# Nanobody against *Streptomyces* acyl carrier protein: one mutation at a time

The target is an acyl carrier protein from *Streptomyces*, possibly one domain of it.

Target sequence: MTSSAAPLTTTEGIQTWLRARVSHYVNIPVEQIRIDVRLTDYGMDSLAALTFSGEIEDEYGIEVPATMAWDHPTIVAISVLLRRRIDDAATAS

Starting nanobody, numbered sequentially along the chain: QVQLVESGGGLVQAGGSLRLSCAASGFTSTTGIRYWYRQAPGKEREWVAAIRLSDGIAEYADSVKGRFTISRDNAKNTVYLQMNSLKPEDTAVYYCYVIRGGNYWGQGTQVTVSA

Here is the predicted structure of the unmutated complex.
Amino acid sequence: MTSSAAPLTTTEGIQTWLRARVSHYVNIPVEQIRIDVRLTDYGMDSLAALTFSGEIEDEYGIEVPATMAWDHPTIVAISVLLRRRIDDAATAS
Amino acid sequence: QVQLVESGGGLVQAGGSLRLSCAASGFTSTTGIRYWYRQAPGKEREWVAAIRLSDGIAEYADSVKGRFTISRDNAKNTVYLQMNSLKPEDTAVYYCYVIRGGNYWGQGTQVTVSA
Repeated sequence: MTSSAAPLTTTEGIQTWLRARVSHYVNIPVEQIRIDVRLTDYGMDSLAALTFSGEIEDEYGIEVPATMAWDHPTIVAISVLLRRRIDDAATAS
Repeated sequence: QVQLVESGGGLVQAGGSLRLSCAASGFTSTTGIRYWYRQAPGKEREWVAAIRLSDGIAEYADSVKGRFTISRDNAKNTVYLQMNSLKPEDTAVYYCYVIRGGNYWGQGTQVTVSA
């Protein structure tokens, strides 16, 4: 994994990264991606959601639930999940 | 280095079955997504199926739902595509694909379905 200077694990860093990835999957400019809007409202389908989950797992070296986009339907909700999983991975290793 | 090798392609009559394999080497993982794509002559490469390695949850393109099944064997670092009720329109080169710090494609295996 190339550590860009940017997998910052702060909430803001995670949210910035998530906005960029959602922008890519739904083909909407990143400046129009809000952290409090449901991903399905941007047109994110089940393949994109599955792809997104795999990219998250690879970028941050963690596991996320297959139901992530249903249980955590916004970028803000996902960032809370990721902070917790990152913290848990740091203490488990 | 990361390598993906597809196998199991061939010539089959319509209505028949084939099972494709994709063996990964140069890494092992129980997380992430493995994909099958296909490319028919003169067409863009299109997604066929995906499986999440951690729990085996899968998604399929509408054109193959009910006929194709993706599965994995994490112990062998291998994913499979079971293709049943094959149709001539399934004729394509089939590729496996993974995202793992980058995009990695296999070289493909030819599937030809004759009427």

The structures here are predicted, and every verdict on binding is computed from them, not measured in a lab.

## T30S

Q: Residue 30 of the binder lies in CDR1. What does trimming its threonine to serine do?

A: T30S scores level with the starting design, which stays the current lead. T30 makes no steady contact with the target. In the variant, the model doesn't settle on a reliable docked arrangement, so S30's surroundings can't be read. The contacts don't explain the level score.

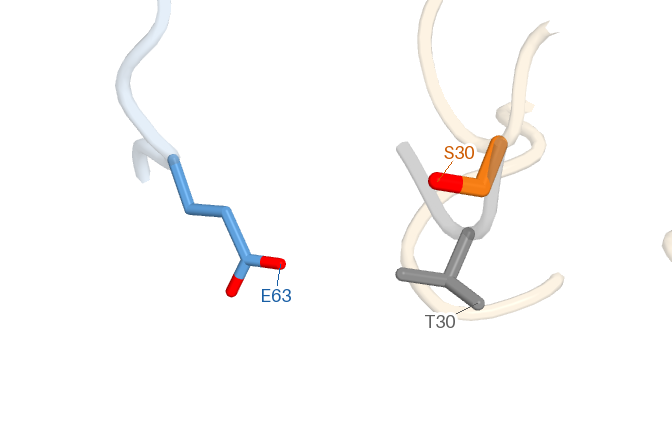
T30S in close-up, with the old side chain gray, the new one orange and the target's E63 blue. Only one of the repeated predictions is pictured each time, with dashes for its possible hydrogen bonds; only those that persist from model to model count as bonds in the text.

## T31V + A50F

Q: Two binder positions change together, 31 in CDR1 and 50 in CDR2. How does the pair fare?

A: T31V + A50F is a predicted gain and becomes the current lead. T31 only grazes the target's E57, while V31 packs against E57, I62 and E63. A50 lightly touches the target's L47 and L50; F50 packs against both, and T51 too. The larger, greasy phenylalanine probably covers the leucines better, though the pair can't be split. Nearby, binder R34 gains a salt bridge with target D58, while Y35 loses its hydrogen bond to T51.

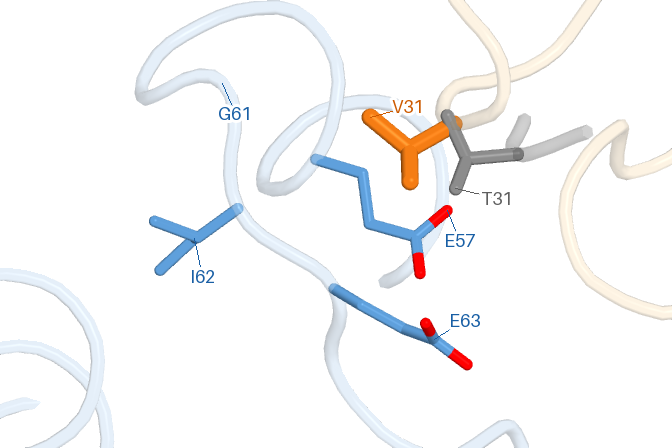
T31V in close-up, with the target's E57, G61, I62 and E63.

## G32L

Q: Next to V31 in CDR1 is a glycine. What if it carries a leucine side chain?

A: G32L scores far below the current lead, which is kept. G32's backbone hydrogen-bonds to the target's E57. With leucine, the model finds no dependable way to dock the binder. A likely reason is bulk: glycine has no side chain, and there may be no room for one here.

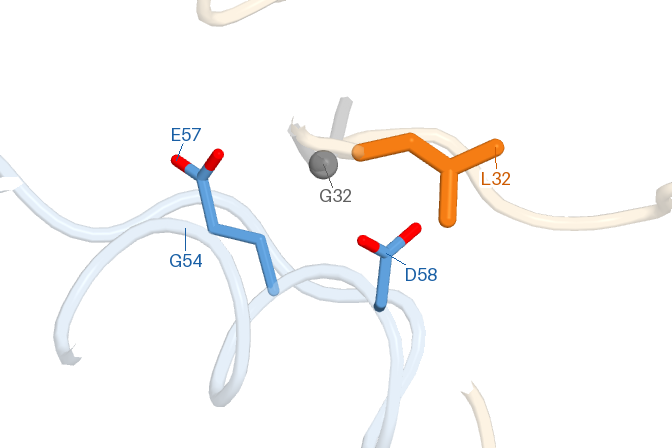
G32L laid onto the earlier design's pose, with the target's G54, E57 and D58.

## R52S + S54R

Q: In CDR2, an arginine leaves position 52 and another appears at 54. Is the swap equivalent?

A: R52S + S54R is predicted to be strongly damaging, and the lead doesn't change. R52 forms a salt bridge with target E57, hydrogen-bonds to S53 and to the backbone of V64, and packs against A66. S54 packs against target E63. No trustworthy docked pose emerges for the variant. Losing the positive charge at 52 may matter, but the two mutations aren't separated here.

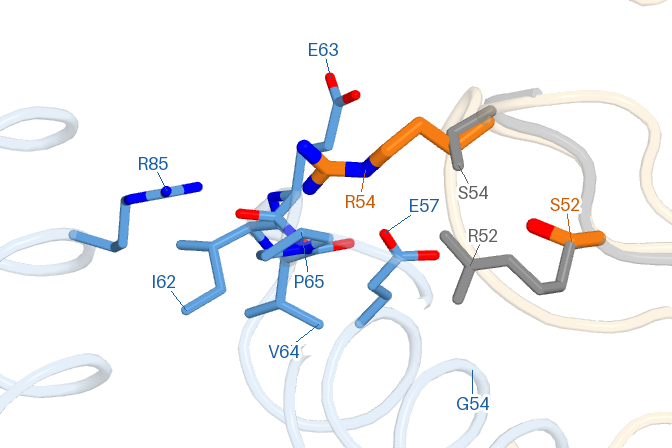
R52S + S54R laid onto the earlier design's pose, with target residues including E57, E63, V64 and R85.

## F50R + V98I

Q: Can the CDR2 phenylalanine become arginine, while V98 in CDR3 becomes isoleucine?

A: F50R + V98I is predicted to be tolerated: it scores level with the lead, which stays. The binder docks differently, so the comparison needs care. F50 packs against the target's L47, L50 and T51; in the new pose R50 packs against S4 and forms a salt bridge with E59. V98 grazes target D58, and I98 has no steady contact. The new charge pairing may compensate for the lost greasy packing.

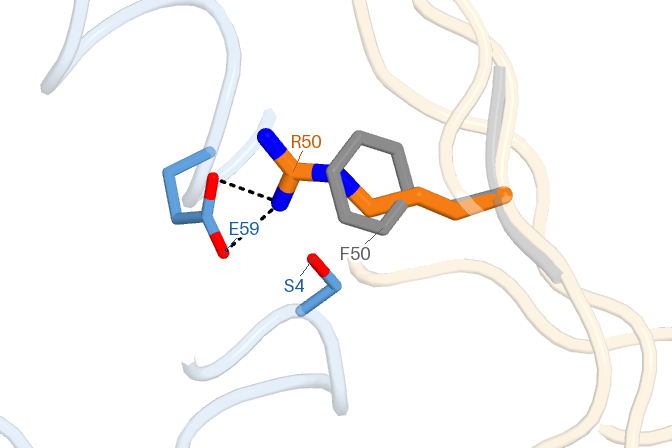
F50R in close-up, with the old binder laid onto the new pose and the target's S4 and E59.

## V31S + F50A

Q: What if the CDR1 valine becomes serine and the CDR2 phenylalanine shrinks to alanine?

A: V31S + F50A scores below the current lead, which remains in place. V31's packing on target E57, I62 and E63 gives way to a hydrogen bond from S31 to D58. F50's packing becomes A50's light touch on L47 and L50. Binder Y35 recovers its hydrogen bond to target T51, but R34 loses its salt bridge with D58. Less greasy surface is a plausible cause, with the share of each mutation unknown.

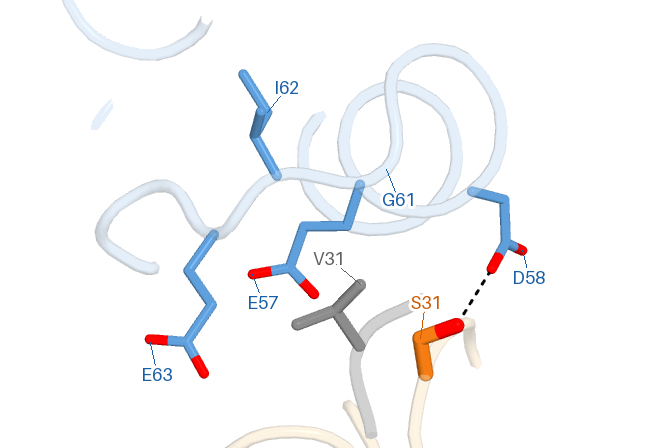
V31S in close-up, with the target's E57, D58, G61, I62 and E63.

## I33P

Q: Proline is the most rigid of residues. How does CDR1 take it at position 33?

A: I33P is a large predicted loss, so the lead is unchanged. I33 packs against the target's T51 and G54, and its backbone hydrogen-bonds to D58. With proline, the model can't place the binder reliably. Proline's ring restricts the backbone, which probably disturbs a loop that uses its backbone for contact.

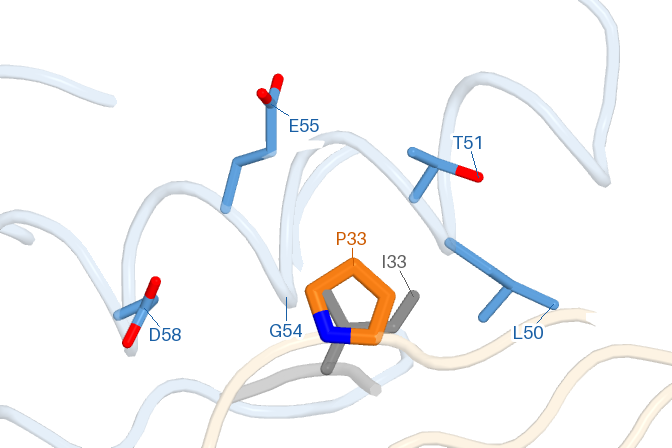
I33P in close-up, with the target's L50, T51, G54, E55 and D58.

## R52H

Q: Histidine can be polar and sometimes charged. Does it replace the arginine at CDR2 position 52?

A: R52H scores far below the lead, which is retained. This time the mutation stands alone. R52's links to target S53, E57, V64 and A66 are those of the current lead, and the variant yields no docked pose to rely on. Histidine is shorter and mostly uncharged at neutral pH, so it is likely a poor partner for acidic E57.

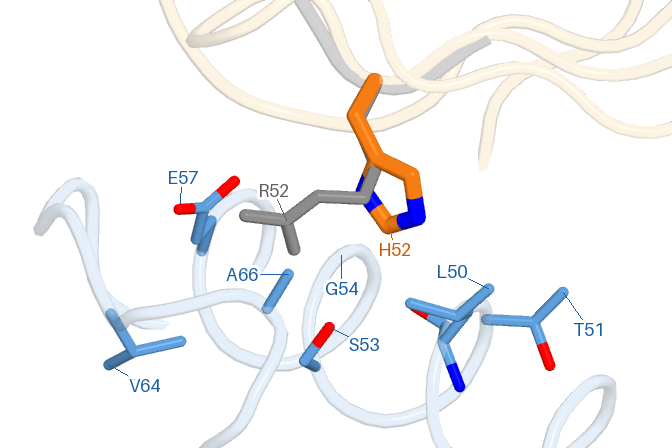
R52H laid onto the earlier design's pose, with target residues including S53, E57, V64 and A66.

## I33K + R52Y

Q: Suppose the positive charge moves from CDR2 to CDR1, with lysine at 33 and tyrosine at 52?

A: I33K + R52Y is predicted to be severely damaging, and the lead carries on as before. I33 packs against target T51 and G54; R52 makes the salt bridge with E57 and its neighboring contacts. Neither replacement can be located with confidence. Tyrosine lacks arginine's charge, which may contribute, but the mutations come as a pair.

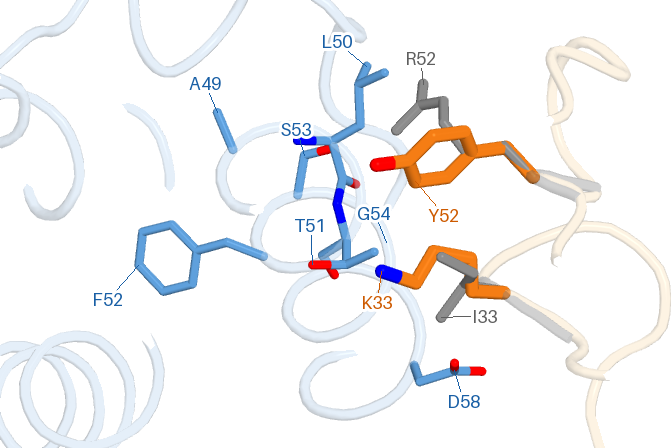
I33K + R52Y laid onto the earlier design's pose, with target residues including T51, S53, G54 and D58.

## Y35H

Q: Position 35 closes the CDR1 stretch facing the target. What does histidine do there?

A: Y35H scores far above the previous design and becomes the current lead. Yet the local picture hardly moves: Y35 and H35 both only graze the target's T51. Elsewhere, binder R100 now packs against target D58, and F50 no longer packs against T51. These small shifts don't explain so large a predicted gain.

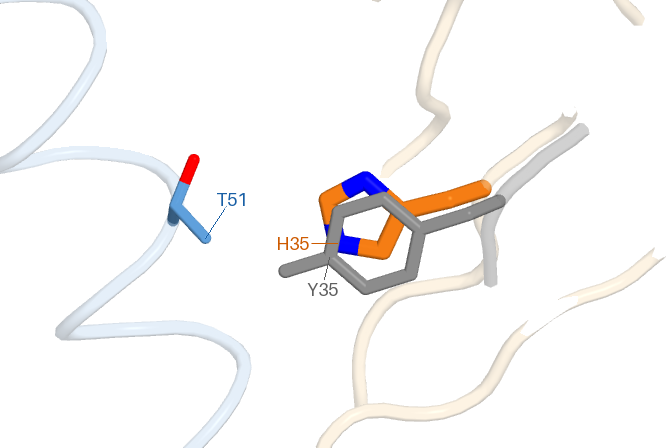
Y35H in close-up, with the target's T51.

## I57V

Q: Valine is isoleucine minus one carbon. Does CDR2 position 57 notice?

A: I57V is a large predicted loss, and Y35H stays in the lead. Both I57 and V57 lightly touch the target's L50 and A66, and binder R100 even gains a hydrogen bond to the backbone of D58. Nothing in the contacts accounts for the drop.

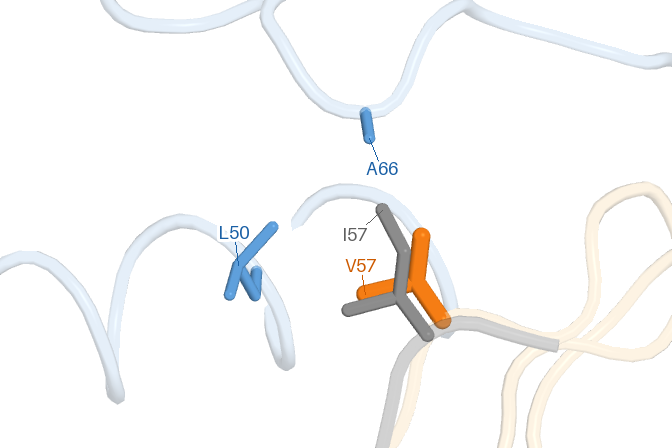
I57V in close-up, with the target's L50 and A66.

## I99Y

Q: In CDR3, a greasy isoleucine gives way to an aromatic tyrosine. Which does the target prefer?

A: I99Y is predicted to be advantageous and becomes the current lead. I99 packs against target E55; Y99 keeps that contact and adds R21. The larger aromatic ring likely offers more surface to both residues.

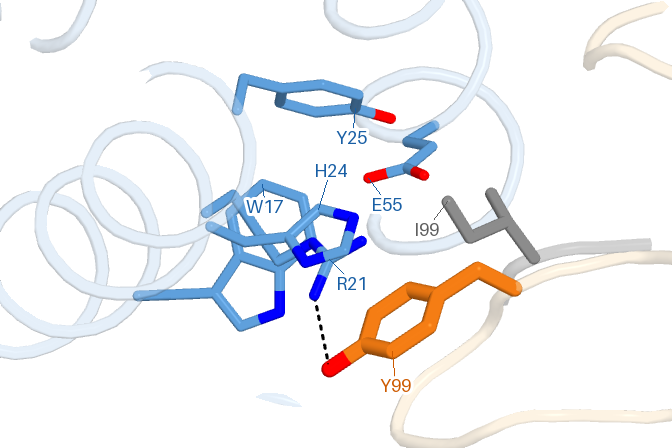
I99Y in close-up, with the target's W17, R21, H24, Y25 and E55.

## S54A + I57V

Q: I57V returns on the new lead, now beside S54A in CDR2. Is the result the same as before?

A: S54A + I57V scores level with the lead, which isn't replaced. A54 still packs against target E63, as S54 does. I57's light touch on A66 disappears with V57. Here I57V is tolerated in company, unlike its earlier large loss alone on a different lead, and the contacts don't resolve the conflict.

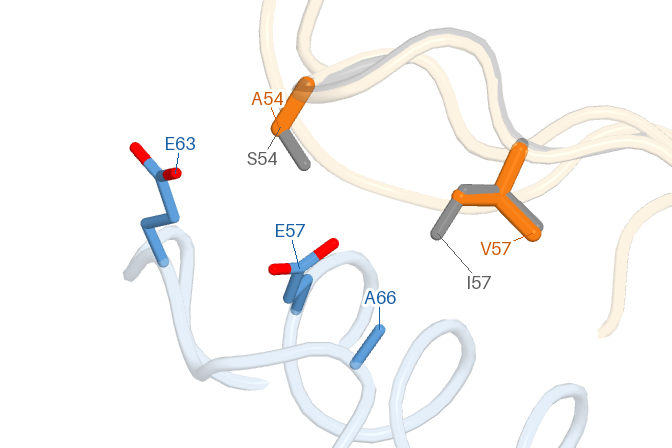
S54A + I57V in close-up, with the target's E57, E63 and A66.

## V31S + G101R

Q: Serine comes back at CDR1 position 31, this time with arginine at CDR3 position 101. What follows?

A: V31S + G101R is predicted to be neutral overall, and the lead holds. S31 still packs against target E57 and E63 but loses I62. R101 keeps the backbone hydrogen bond to E59 that G101 makes, and packs against S4, A6 and P7. Binder Y99 gains target W17, while S54 loses E63. Gains and losses may simply offset each other.

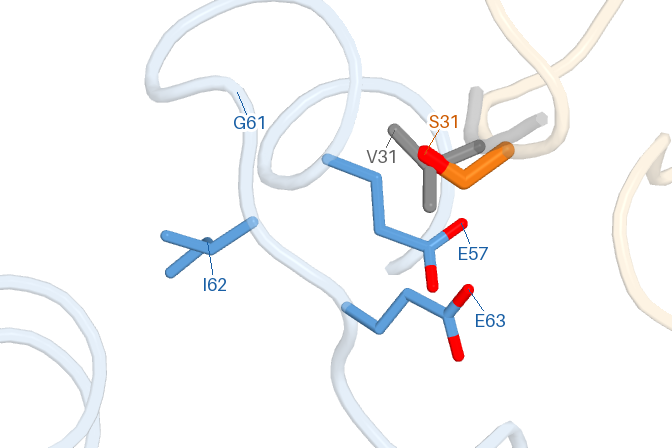
V31S in close-up, with the target's E57, G61, I62 and E63.

## G32Q + F50L

Q: Glutamine is polar and leucine is greasy. How do they do at 32 and 50?

A: G32Q + F50L scores far below the lead, which stays put. G32's backbone hydrogen bond to target E57 and F50's packing on L47 and L50 have no readable counterparts, because the binder has no firm predicted placement. A side chain at 32 is again a likely problem, but F50L can't be cleared or blamed.

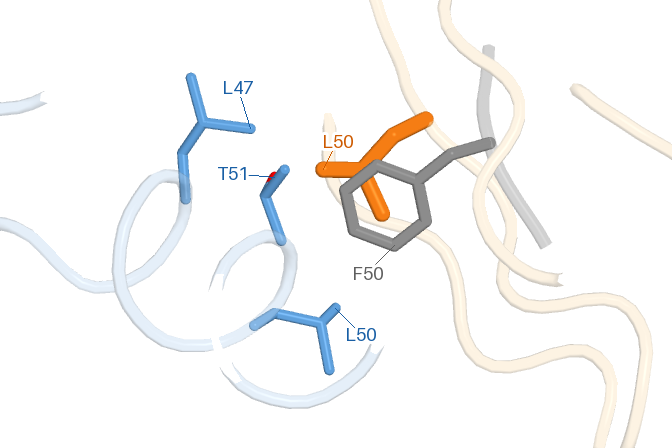
F50L in close-up, with the target's L47, L50 and T51.

## R100K

Q: One positive residue replaces another in CDR3. Does the target distinguish them?

A: R100K is predicted to be tolerated, with no real change in score and no change of lead. R100 packs against target D58, while K100 hydrogen-bonds to that residue's backbone. Both side chains are positive, which probably suits this acidic neighbor.

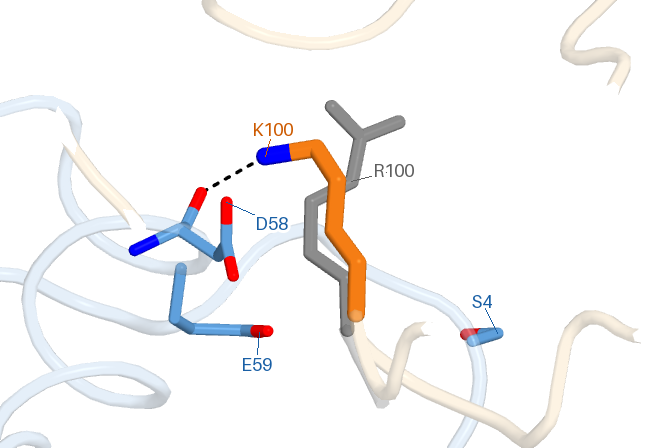
R100K in close-up, with the target's S4, D58 and E59.

## F50T + Y104H

Q: What if CDR2 gives up its phenylalanine for threonine and CDR3 its Y104 for histidine?

A: F50T + Y104H comes out about even, so the lead is kept. T50 packs against target L47 but not L50, and H104 lacks Y104's hydrogen bond to the backbone of S4. Meanwhile binder I33, R52 and I57 all pack against L50, though V31 loses I62 and S54 loses E63. Those neighbors may make up for the smaller residue at 50.

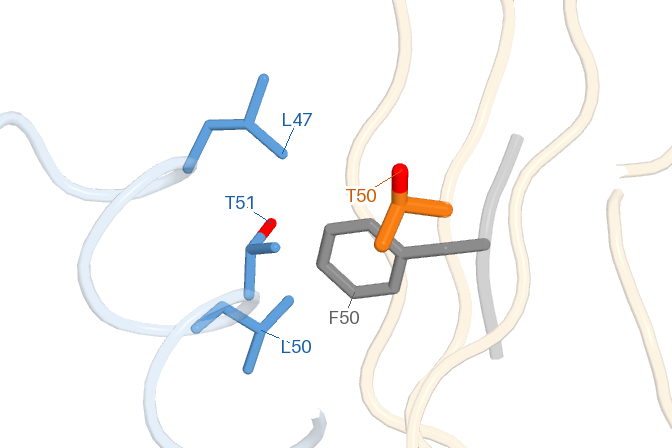
F50T in close-up, with the target's L47, L50 and T51.

## G32K + S54N

Q: Could lysine at CDR1 position 32 exploit the acidic surroundings, with asparagine at 54?

A: G32K + S54N is a large predicted loss, and the lead is untouched. G32's backbone bond to target E57 and S54's packing on E63 can't be traced in the variant, whose docking is unresolved. Added bulk at 32 may outweigh any benefit of charge, although S54N's part is unknown.

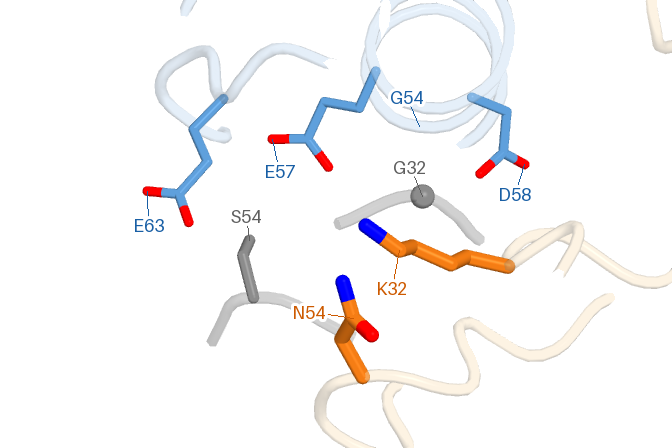
G32K + S54N in close-up, with the target's G54, E57, D58 and E63.

## S54I

Q: Finally, serine 54 in CDR2 becomes isoleucine, alone. Does more greasy surface help?

A: S54I scores below the lead, which therefore stands. Both S54 and I54 pack against target E63, so the contact itself survives. A bulky greasy side chain is probably a poor match for that acidic residue.

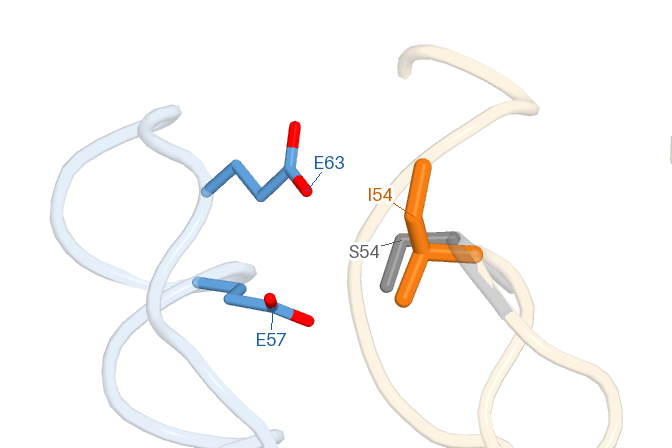
S54I in close-up, with the target's E57 and E63.

## The best design

The overall best is the I99Y design, carrying T31V + A50F + Y35H + I99Y. It scores far above the start, with a confident predicted interface.

Final nanobody: QVQLVESGGGLVQAGGSLRLSCAASGFTSTVGIRHWYRQAPGKEREWVAFIRLSDGIAEYADSVKGRFTISRDNAKNTVYLQMNSLKPEDTAVYYCYVYRGGNYWGQGTQVTVSA

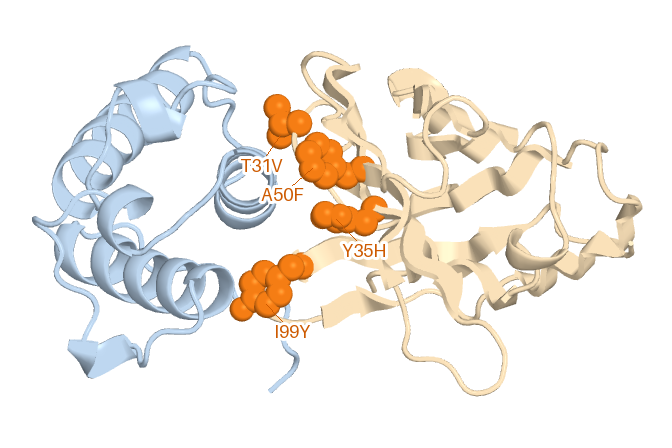
The whole final complex, target pale blue and binder pale orange, with the side chains that differ from the start as orange spheres.

## What this target wants from a binder

The predictions favor a CDR1 that fits closely against the target's acidic stretch, E57 to E59. Keep glycine at 32: every side chain tried there comes with a large loss, and leucine does so alone. Keep isoleucine at 33, and avoid proline. Histidine at 35 is strongly favored, for reasons the contacts don't show. Valine at 31 suits I62, but serine can be tolerated in some combinations.

In CDR2, keep arginine at 52; histidine alone is severely damaging, and serine and tyrosine fail in pairs. Phenylalanine at 50 covers L47 and L50, yet arginine or threonine can hold level alongside other mutations. At 54, stay small and avoid isoleucine. Treat 57 cautiously, since valine gives conflicting results.

In CDR3, prefer an aromatic tyrosine at 99, near R21 and E55, and a positive side chain at 100, near D58. Positions 101 and 104 seem more flexible, but each was changed only alongside another residue.